Side-chain changes in a nanobody directed at a methyltransferase DNA-binding domain

The binder, a nanobody (VHH) of 122 residues, covered a largely helical surface of its target, the methylated-DNA-[protein]-cysteine S-methyltransferase DNA binding domain-containing protein from Piscirickettsiaceae. All structures and binding effects described here were computed rather than measured.

Target sequence: MTDSTNFKKIWCMVKKIPSGRVSTYGEIARMSGLPRRARLVGTALRAAPAEFDLPWHRVINAQGKISFAIDSERFKQQKALLQEEGVVFRAGVIKLEDFAWKESCDELLWRV

Starting binder sequence: QLQLVESGGGLVQPGGSLRLSCAASGFTSDAPFDAWVRQPHGKGLEYIATISTIIDYTWYSDSVKGRFTISRDNAKNTLYLQMNSLKPEDTAMYYCAKTTGTFGGTYTLDYKGQGTQVTVSS

Residues were numbered sequentially along each chain, not by an antibody convention. The covered surface included an N-terminal helix bearing S4, F7, K8 and W11, a central stretch of helix and loop from L45 to W56, and the later residues F68 and R74. Each mutant was made from the baseline, the best design at that point, and compared with it.

(1) When it came to I54V, predicted binding to the target got better. The binder's isoleucine had rested against target S4 and F7, with a backbone hydrogen bond to S4, whereas the shorter valine kept only F7. Binder I55 also lost its packing against target K8, binder Y57 its packing against target E51, and binder F103 its backbone hydrogen bond to target R74. These losses did not explain the improvement. I54V was carried forward.

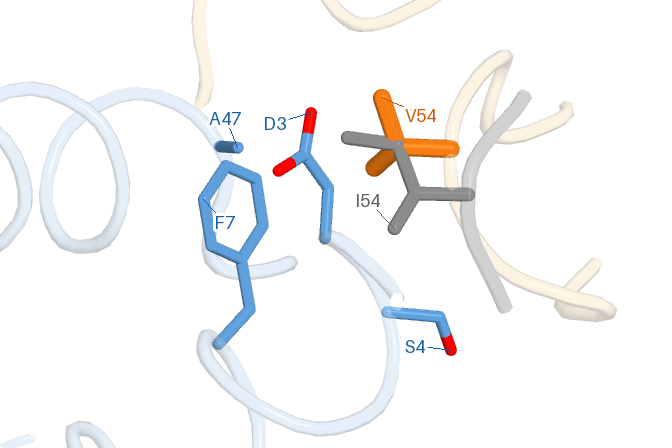
I54V near target D3, S4, F7 and A47, with the old side chain in gray, the new one in orange and target residues in blue. Here and below, any dashes link polar atoms that lie close in one sampled model; a bond that most other predictions lack is treated as absent in the text.

(2) G104D was predicted to render the binder less potent than the baseline at binding the target. The glycine, in the binder's CDR3 loop, had grazed target D53 and W56, and aspartate found no stable partner. The pose shifted, and binder G101 lost its backbone hydrogen bond with target R46. Repulsion between the new carboxylate and target D53 may have contributed.

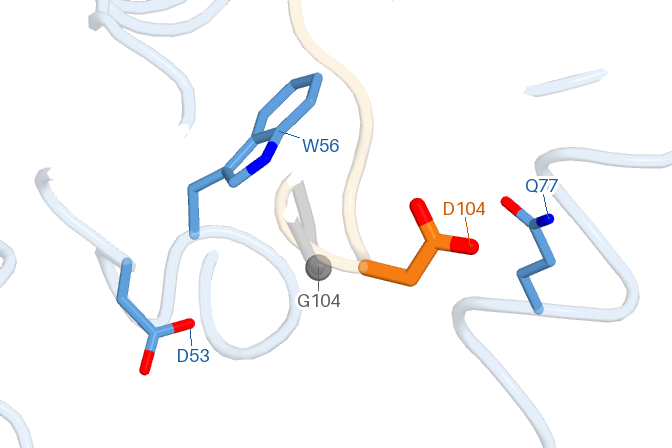
G104D with target D53, W56 and Q77.

(3) With G101Y in place, the baseline was expected to be by far the better binder. Binder G101 had formed a backbone-to-backbone hydrogen bond with target R46, and the mutant could not be placed reliably on the target. So close an approach of the main chains probably left no room for a large side chain.

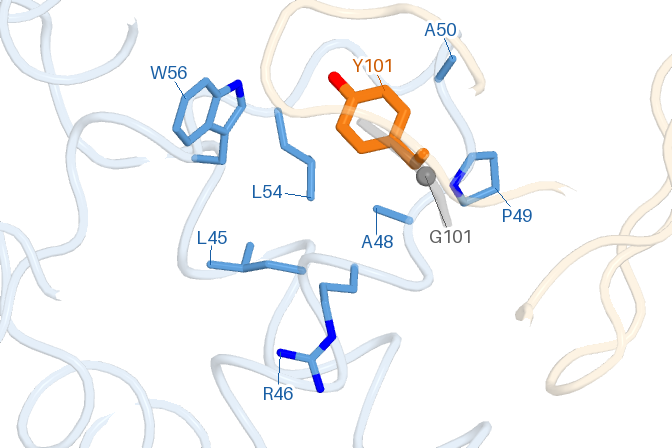
G101Y among target L45, R46, A48, P49, A50, L54 and W56.

(4) Once the F103V mutant was considered, binding was expected to stay about level with the baseline. The binder's phenylalanine had lain against target L45 and W56. Valine met target W56, F68 and R74, and its backbone hydrogen-bonded to R74. These contacts may have compensated for the smaller hydrophobic side chain. The baseline kept F103.

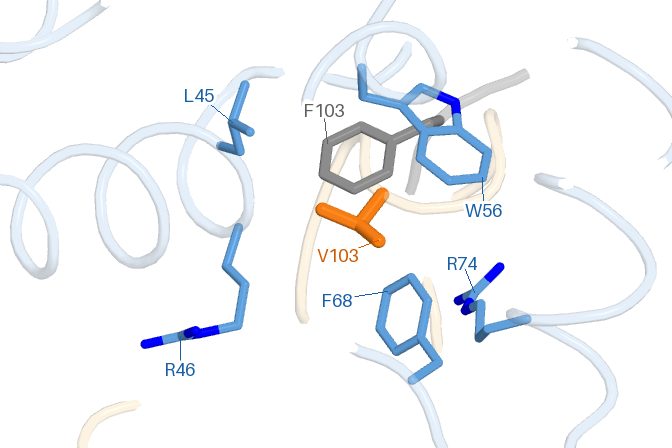
F103V with target L45, R46, W56, F68 and R74.

(5) W59H, applied to this binder, yielded a tighter predicted binder. Both rings, at the edge of CDR2, packed against target E51, while elsewhere a hydrogen bond from binder T108 to target R74 disappeared. The smaller, more polar histidine may have been a better neighbour for a carboxylate, although the contacts alone did not show why it helped. W59H joined I54V in the baseline.

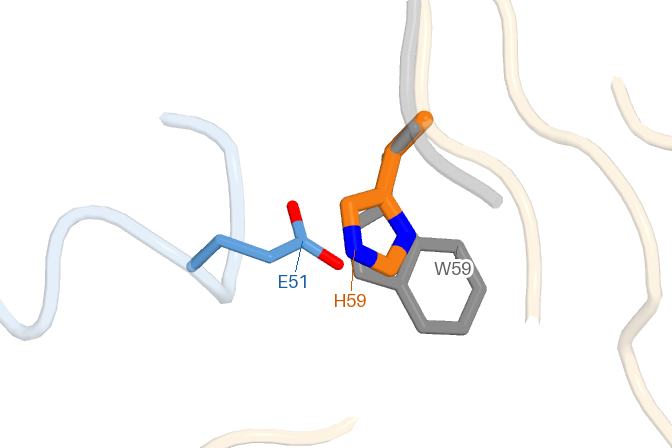
W59H beside target E51.

(6) In the case of Y107W, computed binding got far worse. Binder Y107, in CDR3, had covered target P49, A50 and E51 while hydrogen-bonding to E51 and the backbone of A50. No dependable complex emerged with tryptophan. Although also aromatic, the bulkier indole presumably could not reproduce the fit and hydrogen-bond geometry of the phenol.

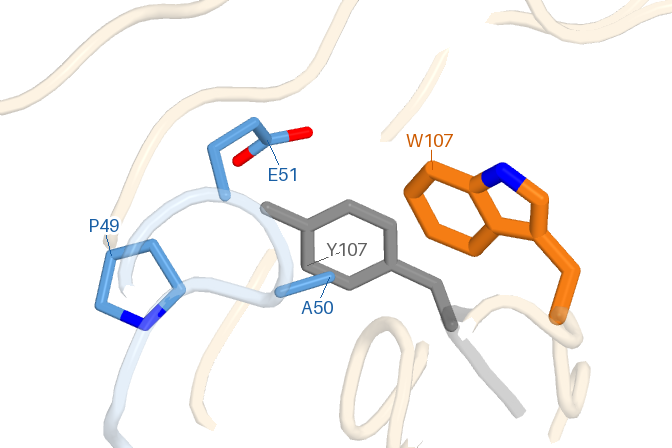
Y107W, laid onto the baseline pose, with target P49, A50 and E51.

(7) T108S left the binder less potent than the baseline in modelled binding. Threonine and serine alike made only marginal contact with target R74, so the interface offered no clear explanation. The change kept the hydroxyl but removed a methyl group, which may have helped to shape the binder's loop.

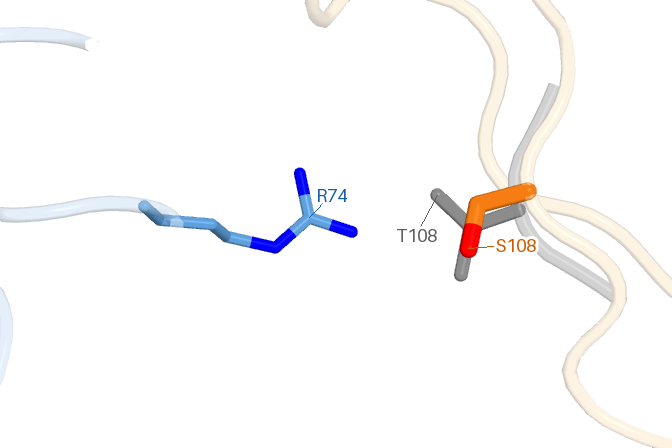
T108S beside target R74.

(8) When G101K was introduced, the baseline remained much the better predicted binder. In this baseline, binder G101 only brushed target R46, and the lysine mutant gave no trustworthy pose. A positive charge near that arginine could have been unfavorable, but the similar result with neutral tyrosine pointed to a need for glycine's small size or backbone freedom.

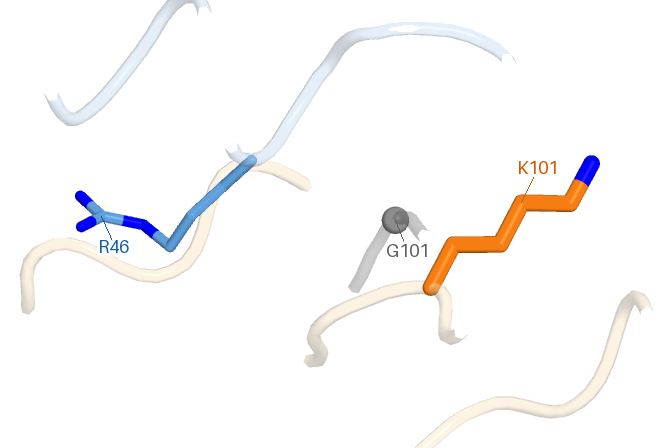
G101K beside target R46.

(9) For the Y107I mutant, binding was expected to decrease sharply relative to the baseline. Where the binder's tyrosine had packed along target P49, A50 and E51, isoleucine supported no convincing bound arrangement. It supplied hydrophobic bulk without a flat ring or a hydroxyl, which suggested that hydrophobicity alone was insufficient here.

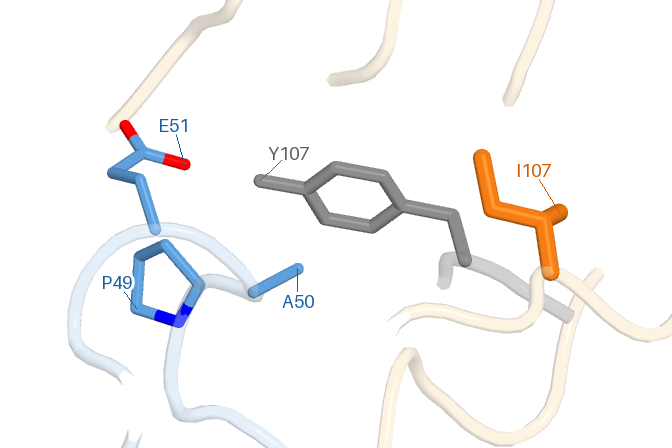
Y107I with target P49, A50 and E51.

(10) Applying Y107N yielded a far looser predicted binder. The tyrosine's hydrogen bonds to target A50 and E51 gave way to a complex too uncertain to interpret. Asparagine had hydrogen-bonding groups, but probably lacked the necessary reach and packing surface. Taken together, the replacements at binder position 107 implied a need for both the ring and its precisely placed hydroxyl.

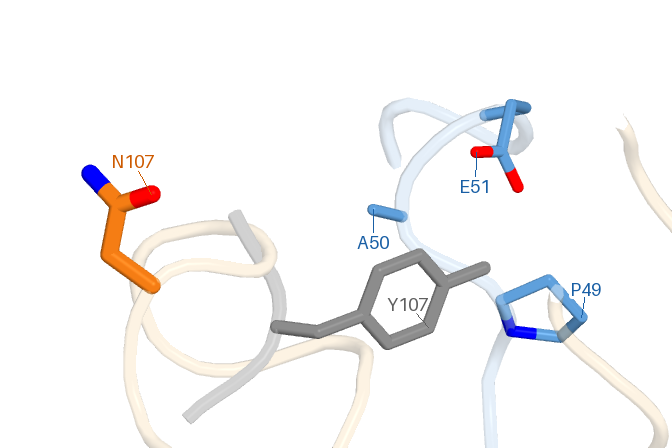
Y107N, laid onto the baseline pose, with target P49, A50 and E51.

(11) As for T100Y, predicted binding stayed roughly where it was. The binder's threonine had scarcely reached target R46, whereas tyrosine packed against it, and binder T108 regained its hydrogen bond to target R74. The added contacts brought no evident advantage, perhaps because packing against a flexible arginine was worth little. The change was not retained.

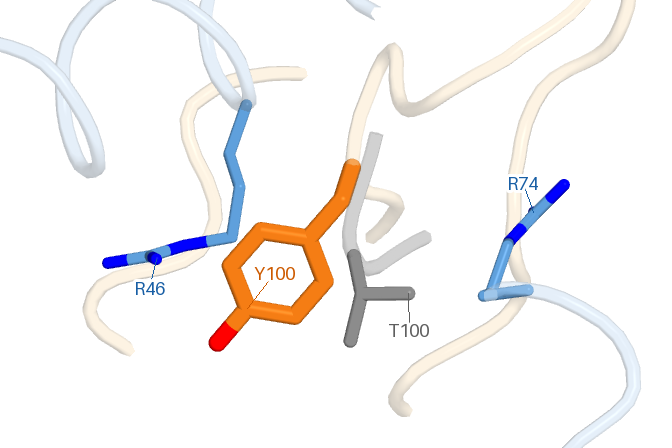
T100Y with target R46 and R74.

(12) F33D was predicted to make the binder far less potent at binding the target. Binder F33, in CDR1, had sat against target A47, A48 and P49, and the aspartate mutant could not be positioned with confidence. Those nonpolar side chains offered a carboxylate no compensation for shedding its water, a likely reason for the loss.

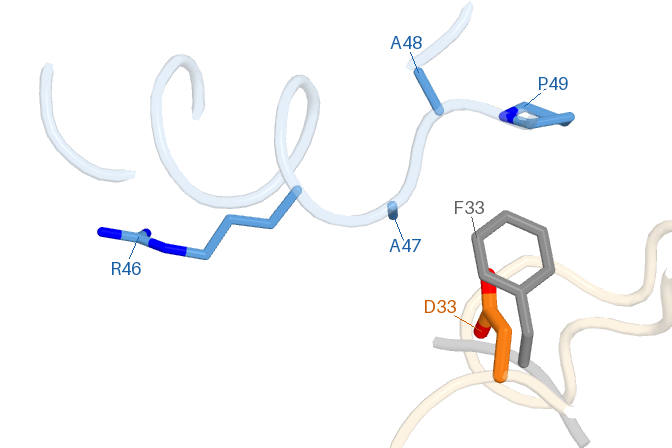
F33D with target R46, A47, A48 and P49.

(13) After F33W, the baseline was still the better computed binder by a wide margin. Tryptophan retained the phenylalanine's contacts with target A47 and P49 but not A48, and binder I55 came away from target F52. The larger ring may have disturbed the neighbouring fit, suggesting that size mattered here as well as nonpolar character.

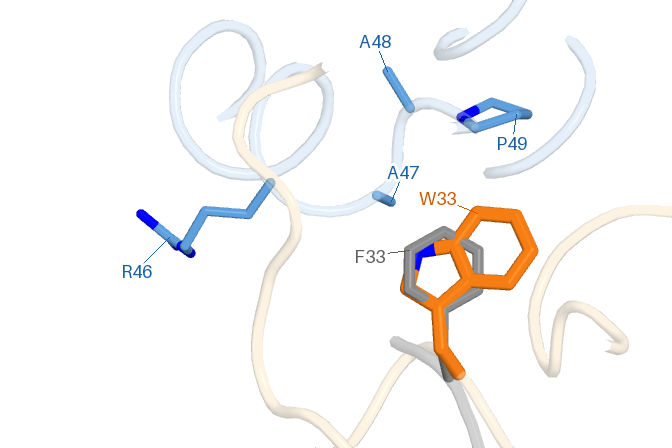
F33W with target R46, A47, A48 and P49.

(14) Once S52T was made, binding was expected to fall steeply from the baseline. Neither serine nor threonine at this binder position held a lasting contact with the target, so contacts did not account for the result. The extra methyl group may have crowded CDR2 and displaced residues that did reach the target.

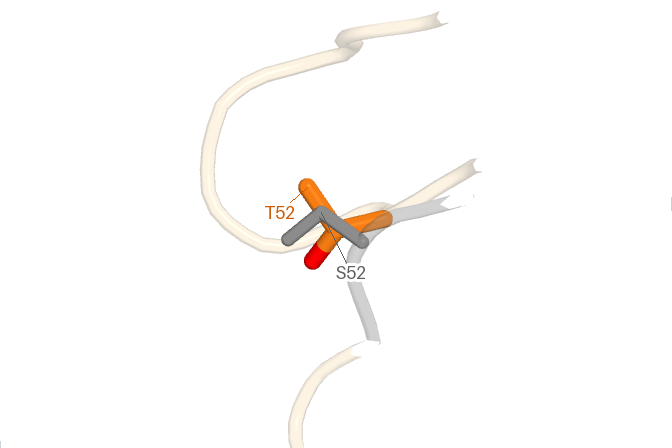
S52T, with no target residue close enough to be drawn.

(15) G105V, applied to the baseline, gave a much looser modelled binder. The binder's glycine had skimmed target A50, while valine made a similarly faint contact with target Q77. This exchange seemed too minor to explain the loss. More plausibly, the branched residue hindered a CDR3 conformation that glycine allowed.

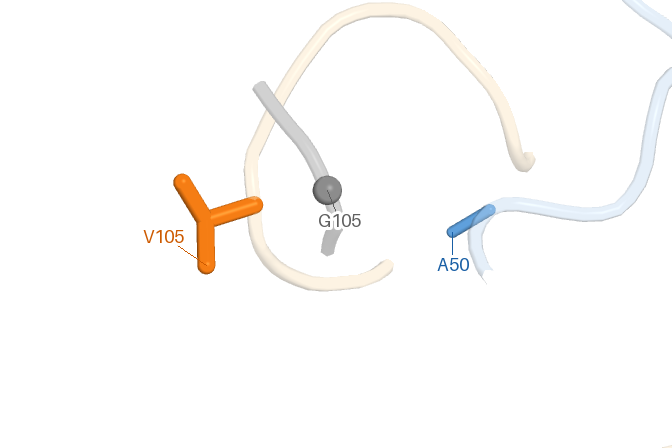
G105V beside target A50.

(16) When it came to Y57F, predicted binding got much worse. Binder Y57, in CDR2, had leaned on target P49 and F52 and hydrogen-bonded to target E51. The mutant had no well-defined placement. Since phenylalanine differed only in lacking the hydroxyl, the bond to the glutamate was probably important.

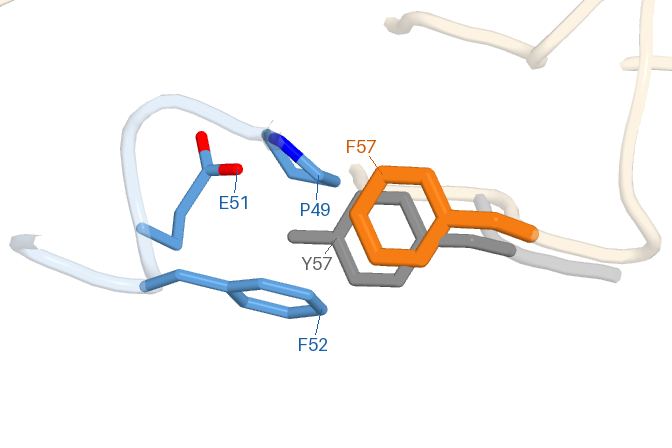
Y57F, laid onto the baseline pose, with target P49, E51 and F52.

(17) Y57I rendered the binder far less potent than the baseline in computed binding, and no reliable complex was obtained. Isoleucine lacked both the hydroxyl that had engaged target E51 and the ring that had met target P49 and F52. As with phenylalanine, a purely hydrophobic side chain appeared inadequate for this partly charged patch.

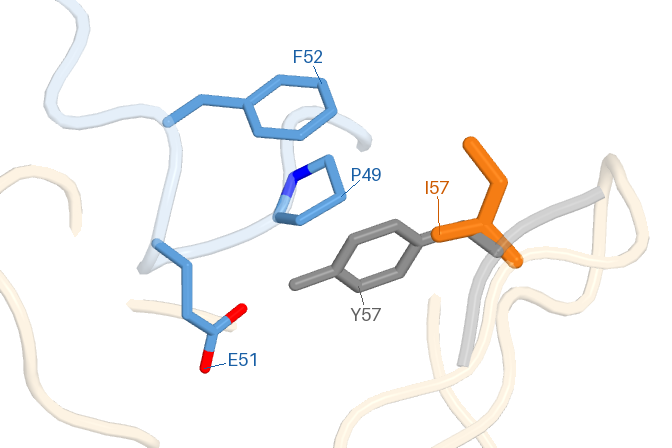
Y57I, laid onto the baseline pose, with target P49, E51 and F52.

(18) With G104L in place, the baseline was predicted to be outperformed as a binder. Glycine had made only glancing contact with target W56 and Q77, whereas leucine packed against target Q77 and L81. Binder F103 gained contacts with target H57 and Q78, and binder T100 settled against target R46, although binder I55 lost target F52. Unlike aspartate, leucine offered a nonpolar surface to this helix and may thereby have seated CDR3 more fully. G104L was carried forward.

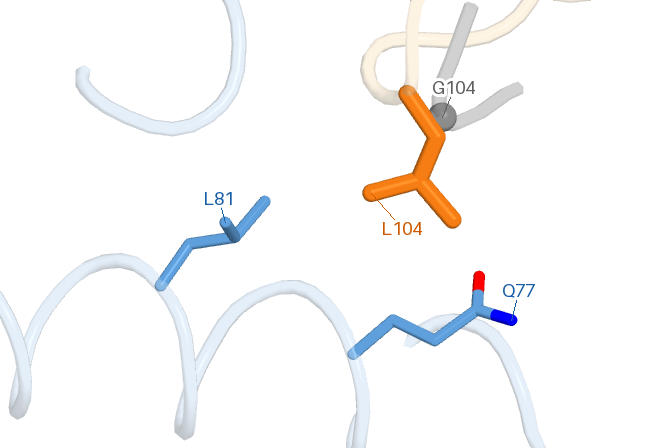
G104L with target Q77 and L81.

(19) Once the F103P mutant was considered, binding was expected to decrease greatly relative to the baseline. Binder F103 had by then nestled among target W56, H57, F68, R74, Q77, Q78 and L81, and proline left the pose unresolved. Valine had been tolerated in an earlier baseline, so proline's constraint on the backbone may have mattered, alongside the removal of a ring that was now more extensively packed.

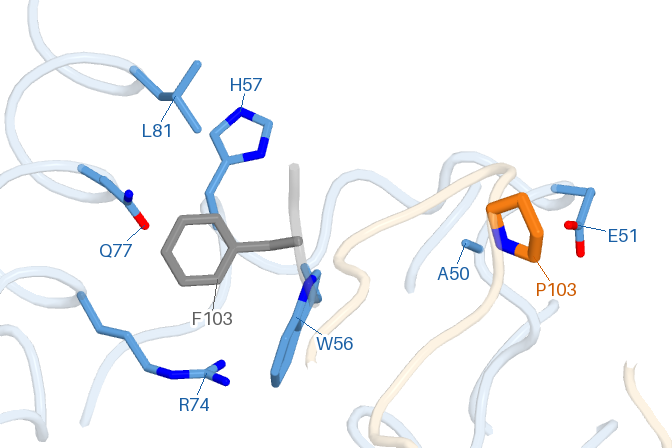
F103P, laid onto the baseline pose, with target A50, E51, W56, H57, R74, Q77 and L81.

The best design overall was I54V+W59H+G104L. It was predicted to bind far better than the starting design, and its interface was modelled with moderate confidence.

Final binder sequence: QLQLVESGGGLVQPGGSLRLSCAASGFTSDAPFDAWVRQPHGKGLEYIATISTVIDYTHYSDSVKGRFTISRDNAKNTLYLQMNSLKPEDTAMYYCAKTTGTFLGTYTLDYKGQGTQVTVSS

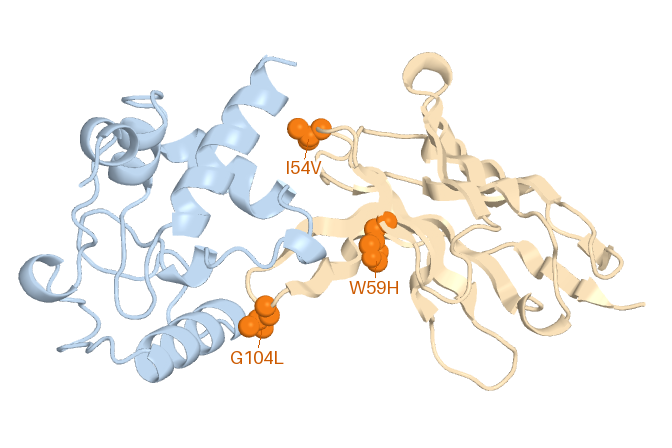
The whole final complex, with the target in pale blue, the binder in pale orange and the side chains of I54V+W59H+G104L as orange spheres.

Against this target, the predictions favored closely fitted aromatic residues around the central stretch. Binder F33 covered the nonpolar target residues A47 to P49, while binder Y57 and Y107 each combined ring packing with a hydrogen bond to target E51. Even aromatic replacements fared badly at these positions. In CDR3, the models favored hydrophobic side chains, with binder F103 reaching from target W56 to L81 and binder L104 resting on target Q77 and L81. They also preferred the smaller valine and histidine at binder positions 54 and 59, whereas extra bulk at 100 brought no clear gain.

The predictions argued against aspartate at binder positions 33 and 104, proline at 103 and serine at 108. They also favored leaving binder S52, G101 and G105 small, probably because these residues preserved the loop shapes and close approach on which the larger side chains depended.